Fitting a nanobody to a bacterial SET domain methyltransferase

How do you grip a surface that is oily in some places and charged in others? This site on a bacterial SET domain-containing protein-lysine N-methyltransferase mixes leucines and aromatic rings with acids, histidines and exposed backbone. A binder has to cover the greasy parts while leaving the polar groups with partners or water.

The target: MAKNKTRAAKKKKKKKGSSKLYEVRHSPIHGYGVFAQKKIKKGVRVIEYKGERISQAEADARYNDVDNEHAHIVLFAVDDDTVIDGKSKGNDGRYVNHSCDPNCEAVNYDGRIWIYSLRKIEKGEELFYDYSLELDEEFDKEHSHLYACHCGAKNCRGVMLAASD

The starting nanobody: QVQLVESGGGLVQAGGSLRLSCGASGTISSISVMGWYRQASGKQRELVASIAGGSDIHYADSVKGRFTISRDNAKNTVYLQMNSLKPEDTAVYYCKAVRPLIGGSSEYWGQGTQVTVSS

The predicted pose of the binder on its target:
């Protein structure tokens, strides 16, 4: 797949100044969120989810607290051995909240996690992607309520876990 | 890498008891779900009991009232107390831990311990 020349897009925006597509501010849903500062077209690469790349064992050692909801919210699975810790050496990508009816999608592209717009996003709209937390089928069936979702979407699953078969 | 190691299996007469332990070689987050699966010869692996958080517990119907799962987070250990054992409880018992992550999970399995219940 040929890489897009992002230089052309950045050159256009650089002539207009240093405005970003997004800003971080308080979210009415929970804590902080990421909001569009200008209209974002469908299919735009908005932000990379950055952070320290650590082993799964190290992630467990760092975030061993039942009452700390941030532990699973800031850890992004990359592959069988690697997790991105968004709280350590991260960027604003860690502030994008979950929705069961998202306007963005997180995509693993060659080991990097990119957040893309799924549709046109108007100025002032909060950005969301589906976190798609996973448990195995049997544990999901019995314990999913511990991962409750309060995103407010009309089609909310009630949980942040990915839909299972 | 975290390893799960089961112990406490063995041969026991019907009506007897065994206590299985599953120790982790490193930290297992308290938000992980831990559980016991078993697989009898020629059958599919099945969930026996699981525990999430401090007290969110599930038992398979076939073991309810006879088996008790518990977890010591400080020792990174999960236990299965098996009472009133029946020949149909004969199986290899596996420990499992799963931690949800954004976009996936971390998953750990033990190697299994044999439980044999003689009539």
């Amino acid at each position: 797949m040929a890489k897009n020349k992002t230089r052309a897009a950045k050159k256009k925006k650089k002539k207009k100044g240093s405005s970003k597509l997004y800003e971080v501010r308080h979210s009415p849903i929970h804590g902080y969120g990421v909001f569009a500062q200008k209209k974002i077209k469908k299919g735009v690469r908005v932000i990379e989810y950055k952070g320290e790349r650590i082993s799964q064992a190290e992630a467990d050692a760092r975030y061993n607290d039942v009452d700390n909801e941030h532990a699973h919210i800031v850890l992004f699975a990359v592959d069988d051995d690697t997790v991105i810790d968004g709280k350590s050496k991260g960027n604003d990508g860690r502030y994008v909240n979950h929705s069961c009816d998202p306007n963005c999608e997180a995509v693993n592209y060659d080991g990097r996690i990119w957040i893309y717009s799924l549709r046109k996003i108007e100025k002032g709209e909060e950005l969301f992607y589906d976190y798609s937390l996973e448990l195995d089928e049997e544990f999901d069936k019995e314990h999913s309520h511990l991962y409750a979702c309060h995103c407010g979407a009309k089609n909310c699953r009630g949980v942040m876990l990915a839909a299972s078969d | 890498q975290v390893q799960l190691v089961e112990s406490g299996g063995g041969l026991v007469q019907a009506g007897g008891s065994l206590r299985l332990s599953c120790g982790a070689s490193g930290t297992i987050s308290s938000i992980s779900v831990m559980g016991w699966y078993r697989q009898a010869s020629g059958k599919q692996r099945e969930l026996v009991a699981s525990i999430a958080g401090g007290s969110d517990i599930h038992y398979a119907d076939s073991v309810k009232g006879r088996f008790t799962i518990s977890r010591d987070n400080a020792k990174n250990t999960v236990y299965l107390q098996m009472n009133s054992l029946k020949p149909e409880d004969t199986a290899v018992y596996y420990c499992k831990a799963v931690r949800p992550l954004i976009g996936g999970s971390s998953e750990y399995w033990g190697q299994g311990t044999q439980v044999t219940v003689s009539s």

Residues are numbered sequentially along each chain, without an antibody numbering scheme. Every structure and outcome here is computed, and none has been tested at the bench. Each mutant is compared with the working design, the best one so far.

Do D56->H in CDR2 and G104->F in CDR3 make the nanobody a weaker binder? Prediction: yes, weaker. Binder D56 hydrogen bonds to target H143 and H145, while the histidine only rests against target L146. Binder G104 pairs its backbone with target E134, but the phenylalanine gives that up and lies against target A77, D79 and D80. Either loss could be responsible, and neither change is kept.

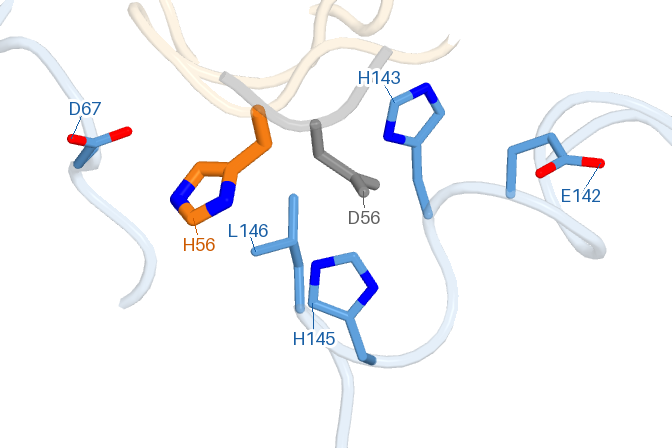
D56->H near target H143, H145 and L146, with the old side chain gray, the new one orange and target residues blue. The close-ups each come from a single predicted structure, whose polar contacts are dashed; the text follows the consensus of the predictions, so the two can differ.

Would swapping the working design for the CDR3 mutant P100->N improve it? Prediction: no, a major setback. Binder P100 sits against target L135 and Y147, and with asparagine there is no reliable placement of the nanobody. Proline probably supplies both a nonpolar surface and a fixed bend in the loop, so it stays.

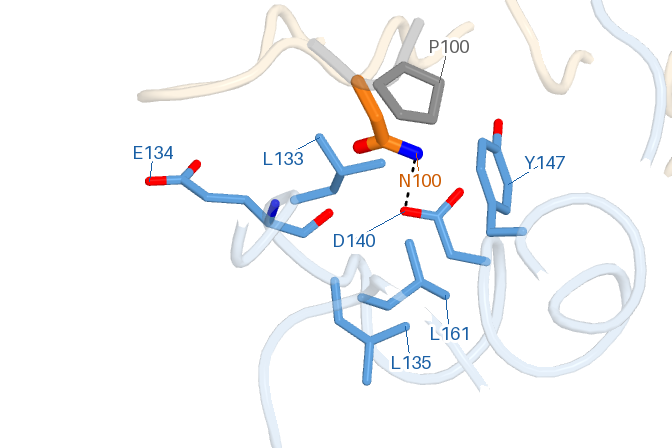
P100->N with target L135 and Y147.

Does D56->H, paired with L101->I in CDR3, hurt or help binding? Prediction: neither. Binder H56 again lacks the aspartate's hydrogen bonds, while I101 touches target L75 and A77 just as leucine does. This suggests that G104->F was the bigger problem earlier, although the isoleucine could be masking a cost. The working design stands.

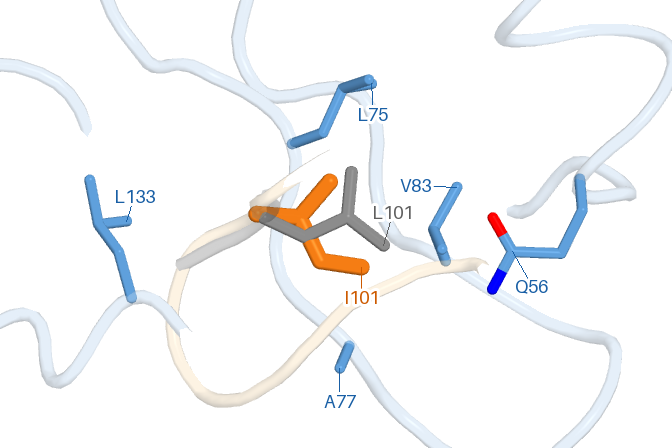
L101->I beside target L75 and A77.

What happens to binding with V33->P in CDR1 and S105->T in CDR3? Prediction: it likely drops sharply. Binder V33 nestles against target L135, F139 and H143, and S105 touches target E134. The mutant has no trustworthy bound structure. Proline removes a backbone NH and may distort the end of CDR1, but the two changes cannot be separated, and both are dropped.

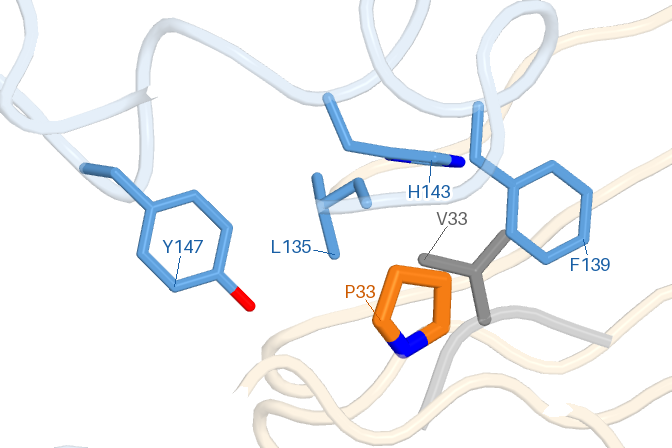
V33->P with target L135, F139 and H143.

Is S105->K likely to strengthen binding? Prediction: yes, likely. The binder's lysine keeps the serine's contact with target E134, reaches L135 and forms a salt bridge with D136. A long, positive side chain plausibly suits this acidic loop, even though binder Y37 loses its own hydrogen bond to target D136. K105 joins the working design.

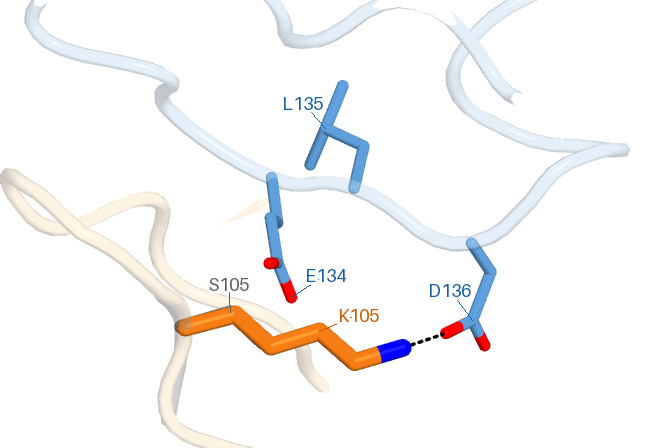
S105->K beside target E134, L135 and D136.

Do K105->L and its CDR3 neighbor S106->R improve affinity? Prediction: no, affinity falls steeply. Binder L105 still touches target E134 and L135 but cannot make the salt bridge. R106, like the serine, simply lies against target Q56. The lost charge pair or the arginine's bulk might contribute, though the contacts hardly explain so large a fall. Neither change stays.

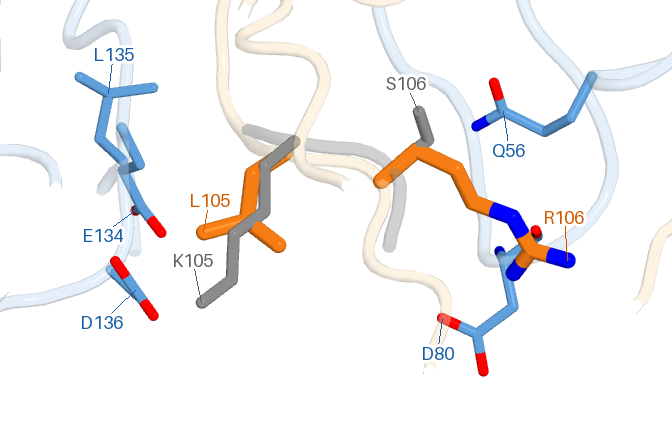
K105->L and S106->R with target Q56, E134, L135 and D136.

Do D56->S and, in CDR3, I102->M weaken the binder? Prediction: no, they strengthen it. Binder S56 keeps the hydrogen bonds to target H143 and H145 and adds one to the backbone of E142. Binder 102 occupies a hydrophobic pocket lined by target I73, L75, F76 and Y131. There the flexible methionine leaves Y129 but reaches Y49, V74 and L133, preserving the backbone pairing with target L75 and A77. Either change could help, and both are carried forward.

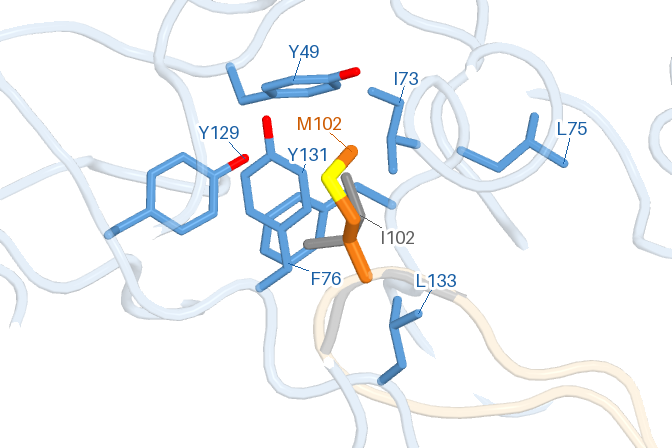
I102->M among target Y49, I73, L75, F76, Y129, Y131 and L133.

Would a mutant with H58->N in CDR2 and M102->I be an improvement? Prediction: no, a sideways move. Binder N58 touches target E142 as histidine does, and I102 recovers its earlier pocket contacts. The pocket seems to accept either hydrophobic residue, which hints that S56 contributed to the previous gain. The working design keeps H58 and M102.

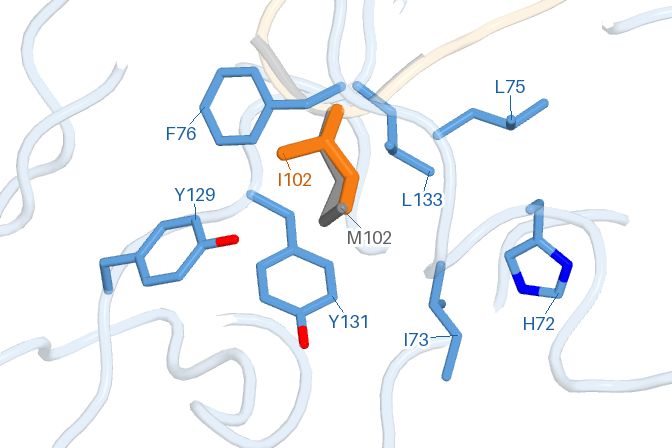
M102->I among target I73, L75, F76, Y129 and Y131.

Do S29->H in CDR1 and R99->L in CDR3 hurt or help? Prediction: they help. Binder H29 retains the serine's contacts with target N64 and the Y63 backbone, adds a hydrogen bond to the R62 backbone, and meets D60 and H72. Binder L99 gives up the arginine's salt bridge with target D60 and instead lies against D60 and H72. Closer packing around target H72 may outweigh the lost charge pair. Both changes are kept, with the credit shared.

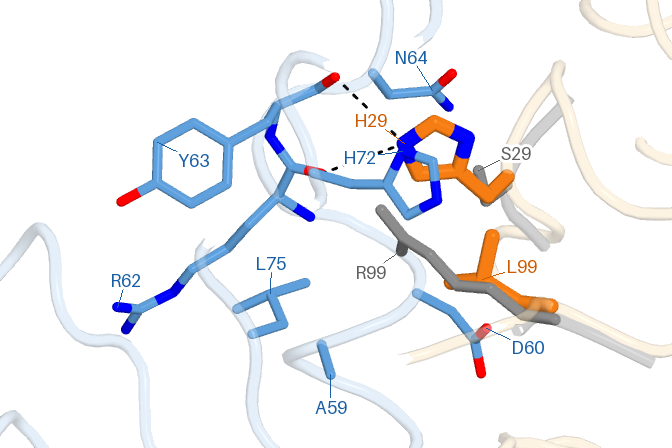
S29->H and R99->L with target D60, R62, Y63, N64 and H72.

What happens to binding with H29->S and V33->I? Prediction: it likely goes down a long way. Binder S29 now engages only target D60, losing the histidine's hold on R62, Y63, N64 and H72. Binder I33 has the same neighbors as valine. The contacts point toward position 29, though crowding by the larger isoleucine remains possible. Both changes are discarded.

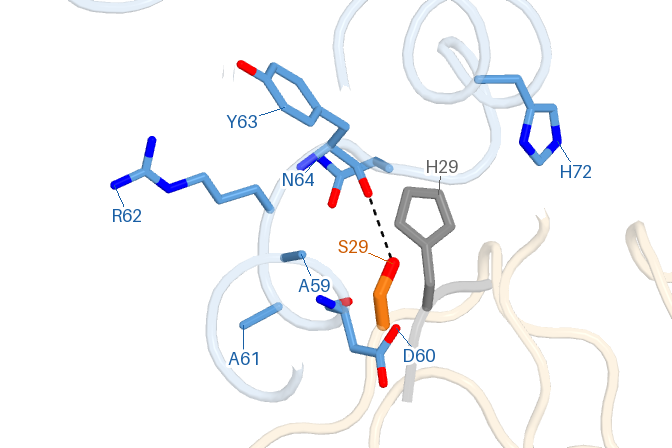
H29->S near target D60, R62, Y63, N64 and H72.

Is K96->R, at the base of CDR3, likely to strengthen binding? Prediction: no, probably neutral. The arginine keeps the salt bridge with target D136 and adds one with D140, but binder framework residues Y37 and L47 lose touch with target E138. The gain and loss may cancel, and K96 remains.

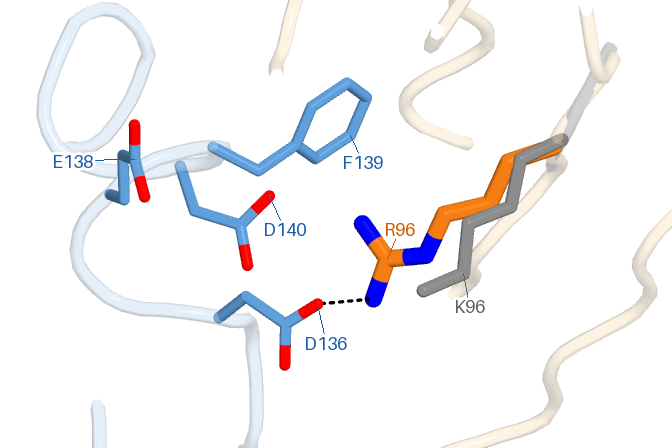
K96->R with target D136, E138 and D140.

Do S30->K in CDR1 and G104->E improve affinity? Prediction: no, affinity drops heavily. Binder S30 hydrogen bonds to target N64 through both backbone and side chain, and G104 pairs with the target E134 backbone. The mutant cannot be placed with confidence. A glutamate may be unwelcome beside an acidic loop, or lysine may disrupt the N64 contact. Neither is adopted.

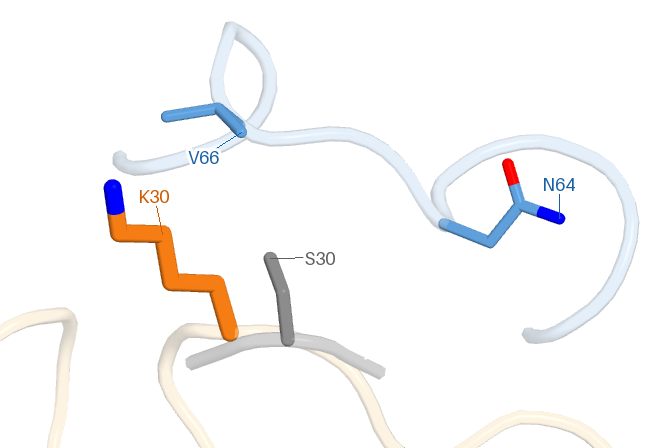
S30->K near target N64 and V66.

Do S106->A and Y108->F, both in CDR3, make a weaker binder? Prediction: yes, weaker. Each change removes a hydroxyl. Binder 106 loses its hydrogen bond to target D60, and 108 loses its bonds to target Q56 and D60, although both still touch this helix. Binder S32 picks up a bond to target D60, apparently too little to compensate. The serine and tyrosine stay.

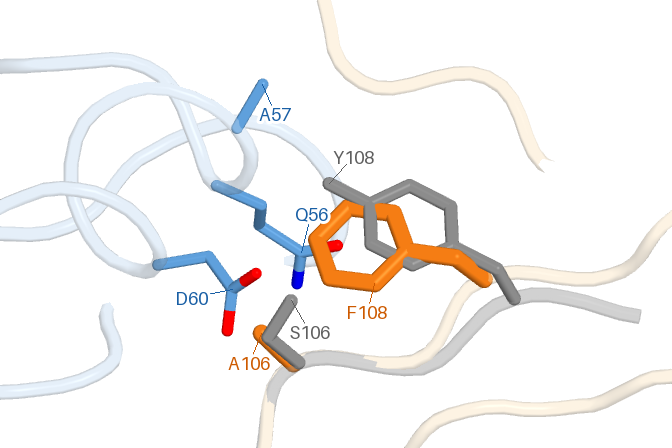
Y108->F and S106->A with target Q56, A57 and D60.

Would going back to serine with K105->S improve the working design? Prediction: no, it is about level. The salt bridge with target D136 disappears, but binder Y37 switches its hydrogen bond from target E138 to D136, perhaps filling the gap. The lysine's earlier predicted advantage thus seems to depend on the surrounding design. K105 is retained.

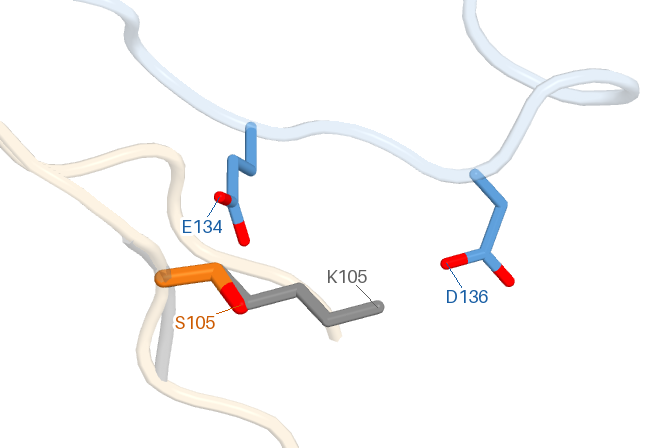
K105->S beside target E134 and D136.

Do G104->S and Y108->K hurt or help? Prediction: they hurt badly. Binder S104 preserves the backbone pairing with target E134, while K108 trades the tyrosine's hydrogen bonds and packing for a salt bridge with target D60. Binder L99 and L101 also lose contact with target D60 and V83, respectively. Charge may be a poor substitute for the tyrosine, or serine may strain the loop. Both changes are left out.

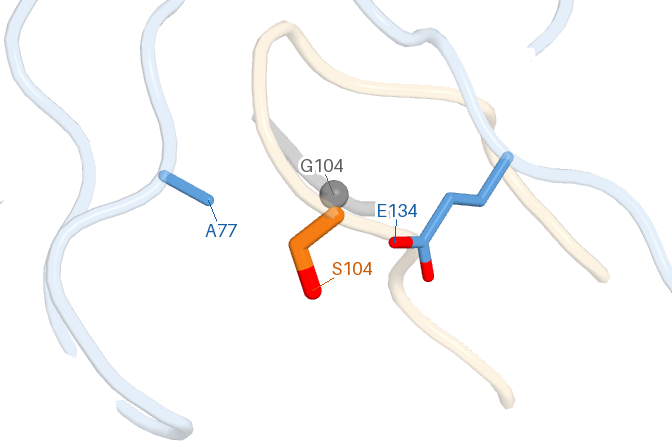
G104->S with target A77 and E134.

The best design carries S29->H, D56->S, R99->L, I102->M and S105->K. It is predicted to bind far better than the starting nanobody, with a confidently modelled interface.

Its sequence: QVQLVESGGGLVQAGGSLRLSCGASGTIHSISVMGWYRQASGKQRELVASIAGGSSIHYADSVKGRFTISRDNAKNTVYLQMNSLKPEDTAVYYCKAVLPLMGGKSEYWGQGTQVTVSS

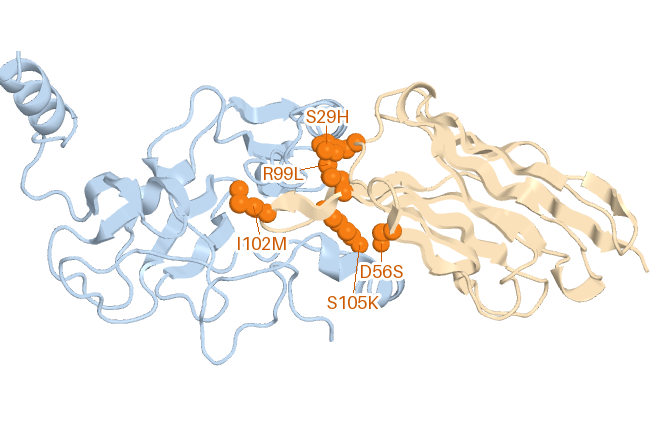
The final complex, with the target pale blue, the binder pale orange and the side chains that differ from the start as orange spheres.

So what does this target want? The predictions favor a CDR3 with proline at 100, leucine or isoleucine at 101, and methionine or isoleucine at 102 to fill the pocket around target F76 and Y131. Binder G103 and G104 continue the backbone pairing along target Y131 and E134, and V33 covers target L135 and F139.

Around that core, they favor binder H29 with L99 near target H72, S30 at target N64, and a small hydrogen-bonding residue at 56 for target H143 and H145. Hydroxyls at binder 106 and 108 suit target D60 and Q56. Lysine or arginine at binder 96 serves target D136, while lysine at 105 appears optional in the final design.

Avoid asparagine at binder 100, and be wary of replacing V33, G104 or Y108, since every mutant that does so is predicted to bind worse, though always alongside another change. A new salt bridge alone is no assurance of a predicted gain, even on a surface this acidic.